User: The target is a histidine kinase from Rhizobium, possibly just one domain: MGMMKADIDIANISEERGKQLAALARLVTYAREVAEELGVDDARDKLDIALSTLVHELNVTMLSVRRL

The starting nanobody is: QVQLVESGGGLAQAGGSLRLSCAASGRTSRIYTMAWFRQPPGKEREFVAAGSWYGGSTYYADSVKGRFTISRDNAKNTVYLQMNSLKPEDTAVYYCAALGWNPNPPSGGIDYWGQGTQVTVSS

The two are predicted to dock like this:
Amino acid sequence: MGMMKADIDIANISEERGKQLAALARLVTYAREVAEELGVDDARDKLDIALSTLVHELNVTMLSVRRL
Amino acid sequence: QVQLVESGGGLAQAGGSLRLSCAASGRTSRIYTMAWFRQPPGKEREFVAAGSWYGGSTYYADSVKGRFTISRDNAKNTVYLQMNSLKPEDTAVYYCAALGWNPNPPSGGIDYWGQGTQVTVSS
Repeated sequence: MGMMKADIDIANISEERGKQLAALARLVTYAREVAEELGVDDARDKLDIALSTLVHELNVTMLSVRRL
Repeated sequence: QVQLVESGGGLAQAGGSLRLSCAASGRTSRIYTMAWFRQPPGKEREFVAAGSWYGGSTYYADSVKGRFTISRDNAKNTVYLQMNSLKPEDTAVYYCAALGWNPNPPSGGIDYWGQGTQVTVSS
């Protein structure tokens, strides 16, 4: 007898969320690098703020998974 | 590289309060999340609280929710843990931790740890 379906679905959602956040953070990192190369400093700064938010959310998600 | 130094630990009575500090230095621009962990005597290190380095959401372990508060002083690169309504079960070495971002991490992730500060709560 394995895990209940609801327990498996909850675990899969948390792991998938972490993967999606990491992928989004990588995309934002690339955009920030391009903005910096193009000298569009205002856009680069706003992307840094977005990145900081995504990374914090990723870190918290990973801390939650690690505790389980 | 980042260095973290905890302070503010010591002896408290049950029901009392302590405020822990964690001063960060070095490449602090690489920090995104600050967290507190604790290691009770003879037990594994456990999560206590996490907060954003840049402001925003906070998260707490159920055992400390409503009693402990994480906060940050932007000007001092310092994160605090205000511990109220202390219980003997809160006795532990408390560690400050910083979490960053590495798009291609090796196994084990990117964590910086302080050396720890002892908190002892007597009844």

How does it sit?

Model: All structures here are computer models, and effects on binding are predicted from them rather than measured. Numbering runs sequentially along each chain.

The nanobody lies against the target's helices. Its CDR1 and CDR2 loops gather around target S52, H56 and N59. In CDR3, W101 rests against target A22, A25, R26, V55 and L58 and hydrogen-bonds to T29.

User: What do S29A, T33H and Y54M do together?

Model: Binder S29 has no steady contact, T33 hydrogen-bonds to target H56 and N59, and Y54 lies against target S52. Computed binding drops sharply. No reliable pose emerges, so no single change can be blamed.

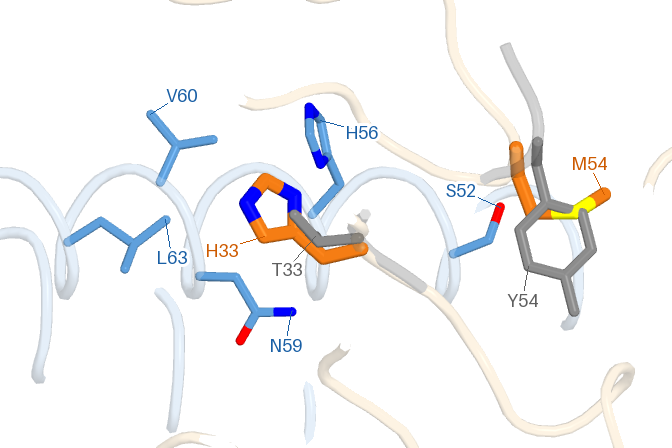
T33H and Y54M on the earlier pose near target S52, H56 and N59, with old side chains gray, new ones orange and target residues blue. The close-ups each come from a single predicted structure, whose polar contacts are dashed; the text counts only contacts that most of the models share.

User: And S52A, where the binder's serine touches target H56?

Model: It comes out behind in the prediction. Alanine still meets H56, but binder S57 loses its backbone hydrogen bond there and W101 leaves target A22. The serine may help position its neighbours.

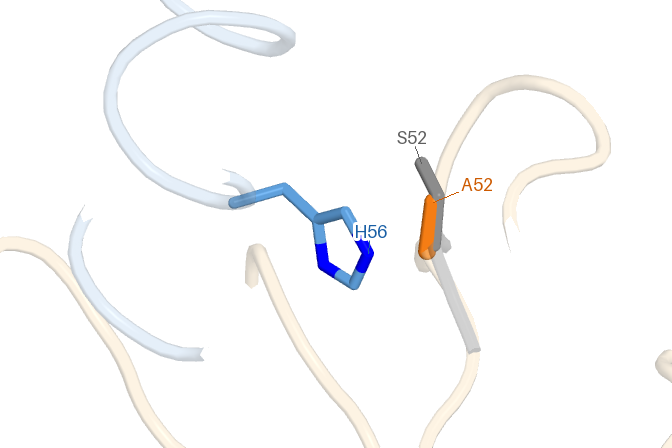
S52A beside target H56.

User: What about G51D, S52R and S57A?

Model: All three sit by target H56: G51 grazes it, binder S52 presses on it and S57 hydrogen-bonds to it. The modelled interface deteriorates badly, leaving no dependable pose. Crowding and a lost hydroxyl are plausible causes.

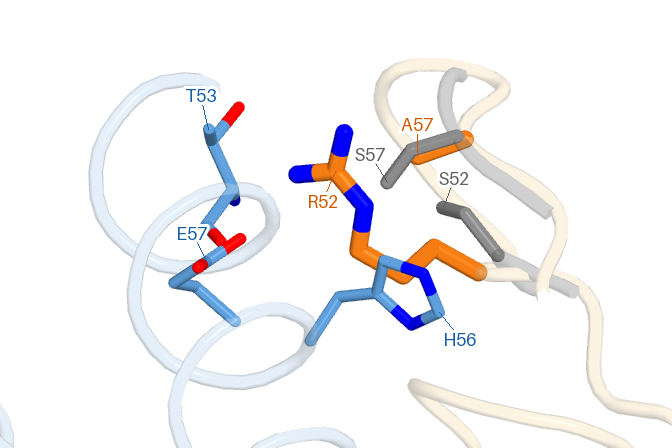
S52R and S57A on the earlier pose, near target T53, H56 and E57.

User: How do S52Q, Y59V and P103Y fare?

Model: Binder S52 contacts target H56, Y59 contacts V60, and P103 brushes R26. The variant is predicted to bind more weakly. Q52 and V59 keep those partners and Y103 reaches target L58 and M62, but W101 loses L58 and its hydrogen bond to T29, which may outweigh the gain.

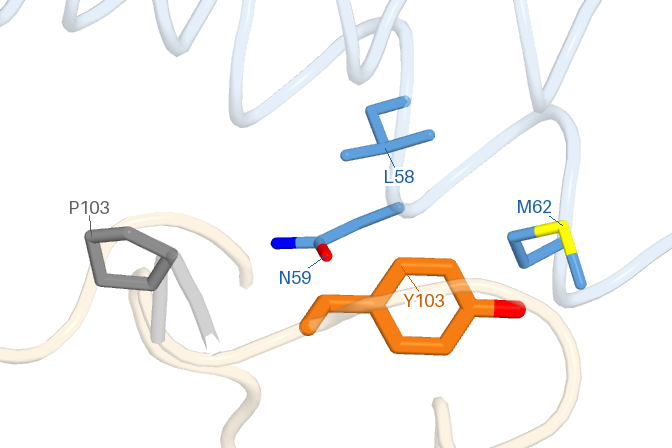
P103Y near target L58, N59 and M62, with the old binder laid onto the new pose.

User: What happens with T33Y, Y59G and G100A?

Model: Binder T33 bonds to target H56 and N59, Y59 covers V60, and G100 makes a backbone hydrogen bond with N59. This trial falls far behind in the prediction, without a credible pose. Added bulk near N59 or lost cover over V60 could be responsible.

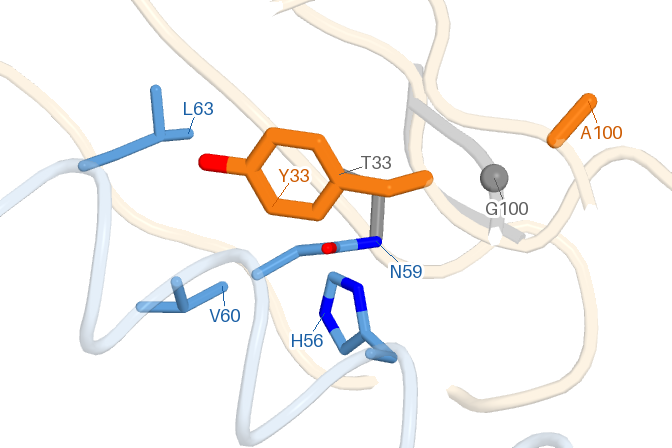
T33Y and G100A on the earlier pose, by target H56 and N59.

User: G51 only grazes target H56. What does G51L do alone?

Model: Computed binding goes down steeply, and no placement is convincing. Glycine has no side chain, so leucine probably demands room that the fold cannot spare.

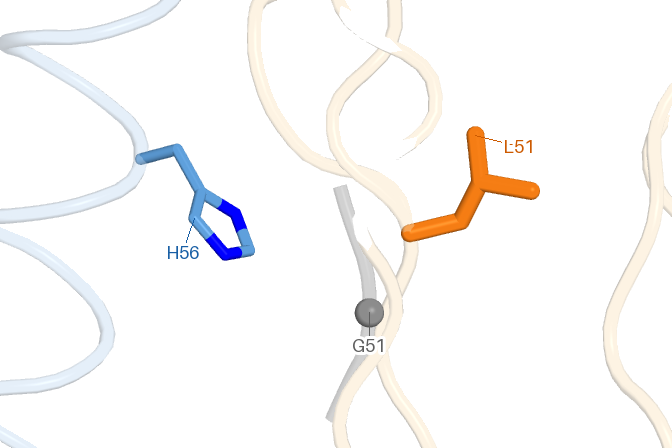
G51L near target H56.

User: And S52A, Y54M and P105S?

Model: Binder S52 meets target H56, Y54 meets target S52, and P105 has no lasting partner. The modelled interface improves, making this the best design so far. A52 keeps H56, while M54 only skims target S52. Backbone hydrogen bonds form from binder S105 and P106 to target R26 and from L99 to N59, though the one from S57 to H56 goes. Since S52A alone does worse, the benefit probably depends on its companions, perhaps through freeing CDR3 from a rigid proline.

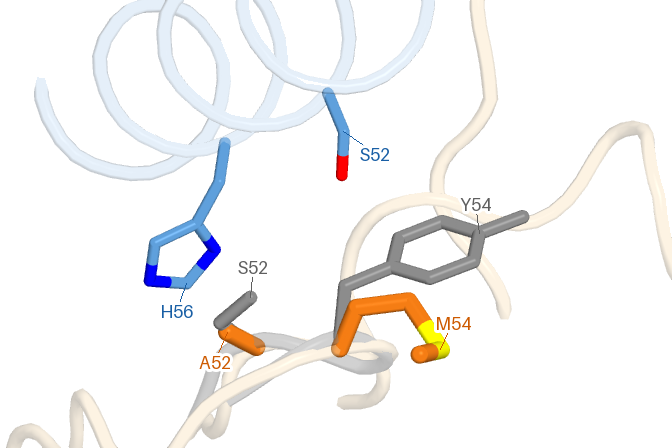
S52A and Y54M beside target S52 and H56.

User: Building on that, what about R30K, T33H and L99Y?

Model: Binder R30 has no steady contact, T33 bonds to target H56 and N59, and L99 meets N59 through packing and a backbone bond. The variant is predicted to bind more tightly, and all three changes carry forward. H33 bonds to H56, both new rings lie against N59, and K30 stays free.

The pose also shifts. Binder Y32 gains hydrogen bonds to target D48 and S52 and contact with L51, while M54 settles against D48, I49 and S52. That may outweigh the contacts lost by binder F37, S57 and W101.

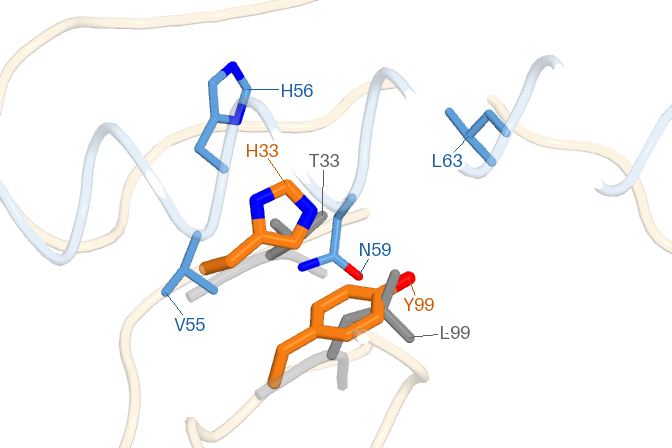
T33H and L99Y among target V55, H56, N59 and L63.

User: What if H33T, A52S and M54Y restore those starting residues?

Model: Binder H33 touches target H56 and N59, A52 touches S52 and H56, and M54 spans D48, I49 and S52. Computed binding goes down. T33 regains its bond to N59, but the pose moves, Y54 touches only target S52, and Y32 loses its new contacts. The replaced trio seems to support the grip around target D48.

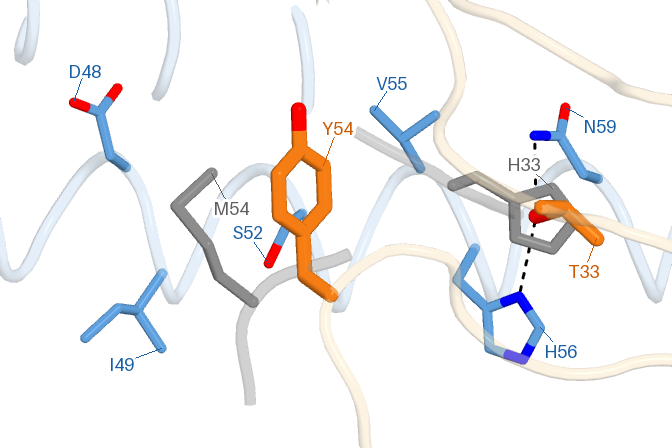
H33T and M54Y near target D48, I49, S52, H56 and N59.

User: Binder Y32 bonds to target D48 and S52 and lies against L51 and V55. How does Y32W do?

Model: It is predicted to bind far more weakly than the best design so far, with no trustworthy pose. Tryptophan lacks tyrosine's hydroxyl, the likely partner for D48, and may be too wide.

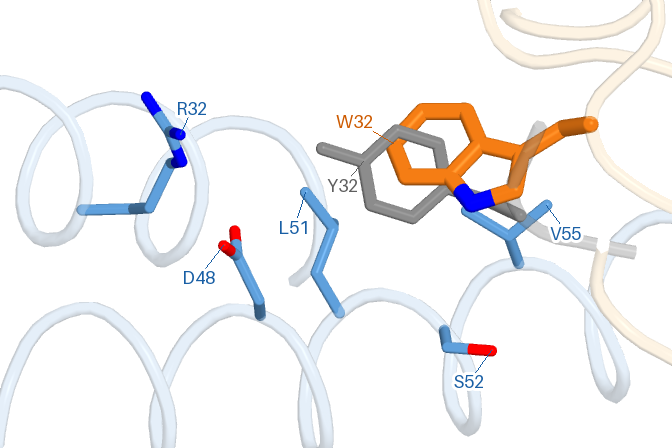
Y32W by target D48, L51, S52 and V55.

User: And Y32S with S57P and G109A?

Model: Y32 holds that same patch, binder S57 rests on target H56, and G109 skims N59 and R66. The modelled interface deteriorates severely, and the placement is uncertain. Losing the ring could explain it, as could proline distorting CDR2.

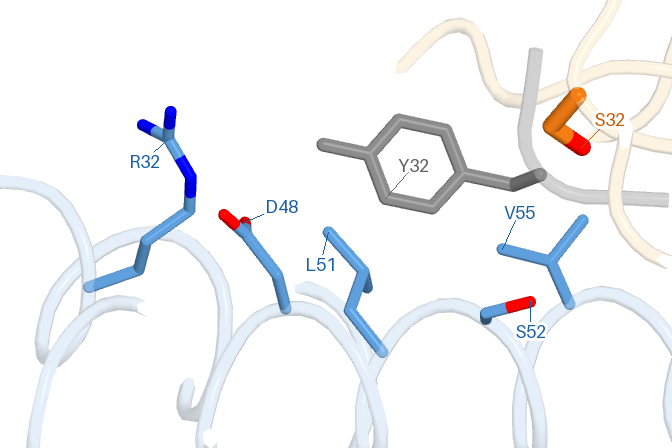
Y32S by target D48, L51, S52 and V55.

User: Binder W53 makes a backbone hydrogen bond with target S52. What does W53L do?

Model: It comes out far behind in the prediction, lacking a reliable pose. A backbone bond need not depend on the side chain, so the large ring may instead brace the loop.

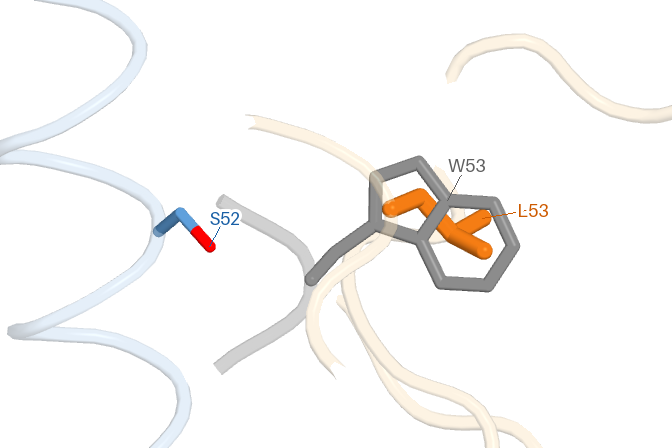
W53L beside target S52.

User: What about D111E, where the binder has no steady contact?

Model: Computed binding goes up, and the change is kept. The longer glutamate just reaches target R66. Charge attraction may contribute, but so faint a contact hardly explains the result.

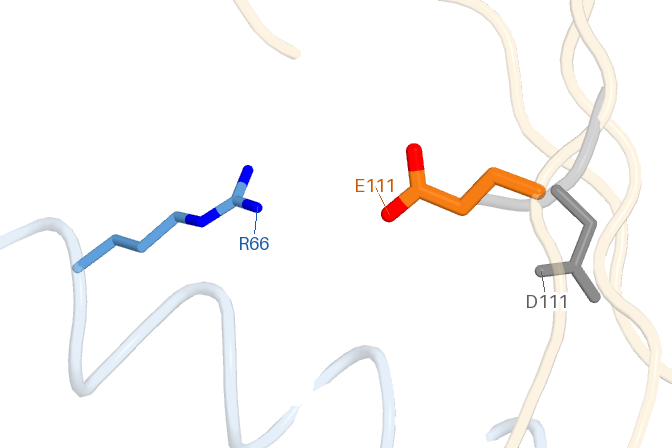
D111E near target R66.

User: How do G51D, M54Y and G55R compare with that?

Model: Binder G51 and G55 lightly touch target H56 and I49 respectively, while M54 covers D48, I49 and S52. Predicted binding is much weaker, with no settled pose. Replacing both glycines with charged residues may strain CDR2.

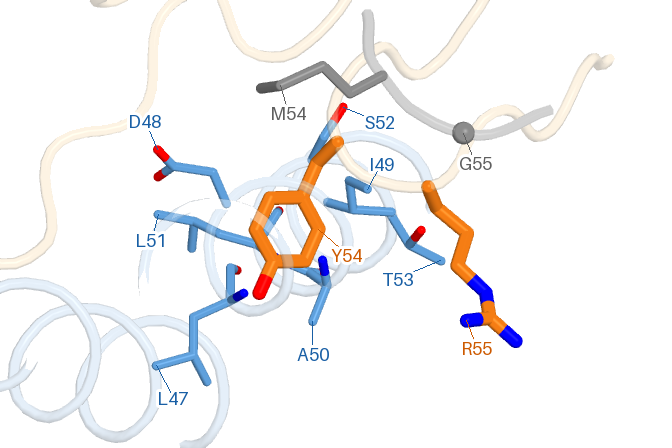
M54Y and G55R on the earlier pose, by target D48, I49 and S52.

User: And T58Y, where the threonine just brushes target H56?

Model: The modelled interface deteriorates. Tyrosine touches H56 just as lightly, so the contacts offer no explanation.

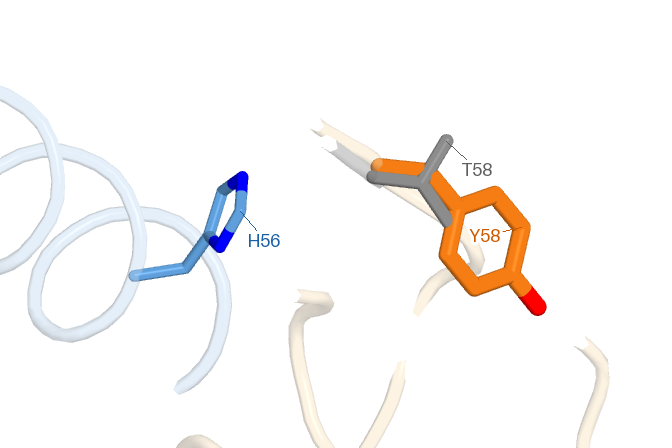
T58Y near target H56.

User: What comes of G51S, Y59D and W101F?

Model: Binder G51 grazes target H56, Y59 covers V60 and L63, and W101 bonds to T29 amid A22, A25, R26, L51 and V55. Computed binding falls a long way. S51 still grazes H56, D59 loses L63, and F101 loses L51 and the T29 bond, although binder S105 gains a backbone bond to R26. Phenylalanine's lack of a ring NH and aspartate's charge beside a nonpolar patch may both matter.

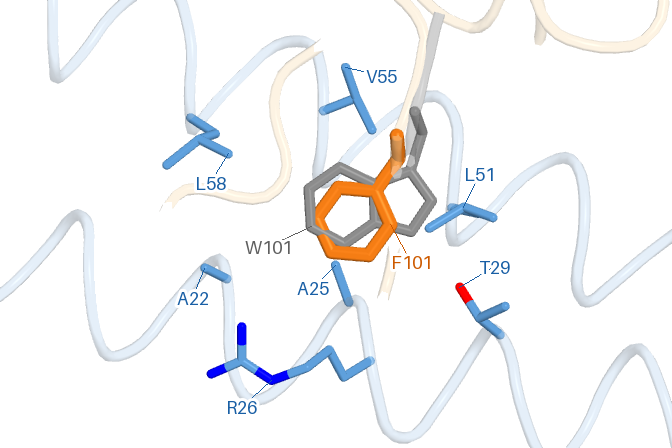
W101F among target A22, A25, R26, T29, L51 and V55.

User: And Y32N, G51M and E111L?

Model: Binder Y32 holds target D48, L51, S52 and V55, while G51 and E111 skim H56 and R66. The variant lands far behind in the prediction, with no convincing pose. A lost ring, crowding and a lost charge are all candidates.

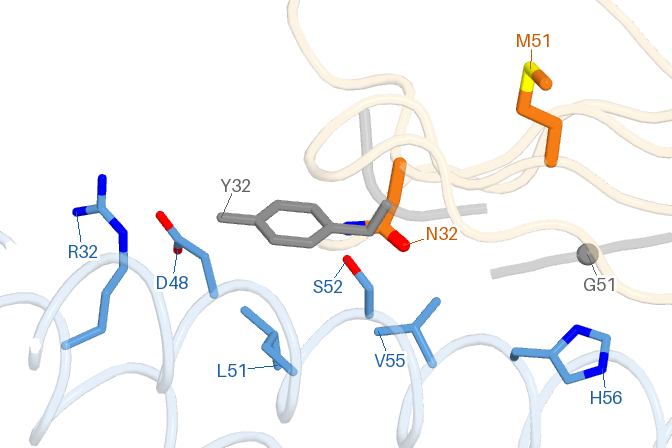
Y32N and G51M near target D48, L51, S52, V55 and H56.

User: Which design is best overall?

Model: It carries R30K, T33H, S52A, Y54M, L99Y, P105S and D111E: QVQLVESGGGLAQAGGSLRLSCAASGRTSKIYHMAWFRQPPGKEREFVAAGAWMGGSTYYADSVKGRFTISRDNAKNTVYLQMNSLKPEDTAVYYCAAYGWNPNSPSGGIEYWGQGTQVTVSS

It is predicted to bind much more tightly than the start, with moderate confidence in the modelled interface.

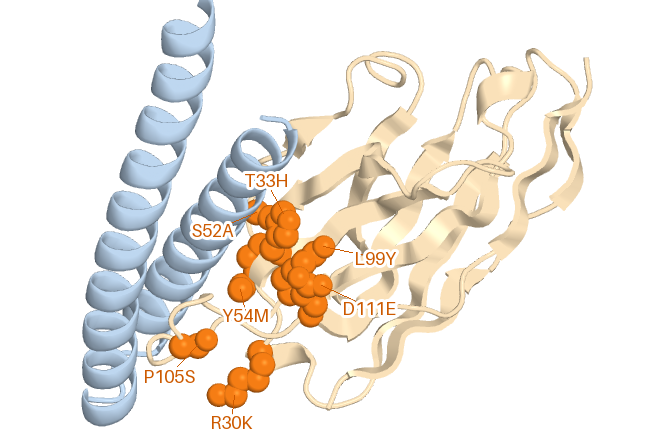
The final complex, with the target pale blue, the binder pale orange and side chains that differ from the start as orange spheres.

User: What does this target want from a binder?

Model: The predictions favor rings that both pack and hydrogen-bond: binder Y32 at target D48, L51 and V55, H33 at H56 and N59, and W101 at T29 and the surrounding helical surface. In CDR2, they favor a small A52 against target H56, a bulky W53, and a flexible M54 across target D48, I49 and S52. Binder Y99 rests on target N59, while Y59, F37 and F47 cover the nonpolar patch of V60 and L63. Support for H33, A52, M54, Y99 and S105 comes only from combinations, and the first three also appear in losing trials. Glutamate is favored over aspartate at binder 111 on its own.

The predictions argue against tryptophan at binder 32, leucine at 53 and tyrosine at 58. They also favor keeping G51, since every variant replacing it falls far behind, although only leucine is tested alone.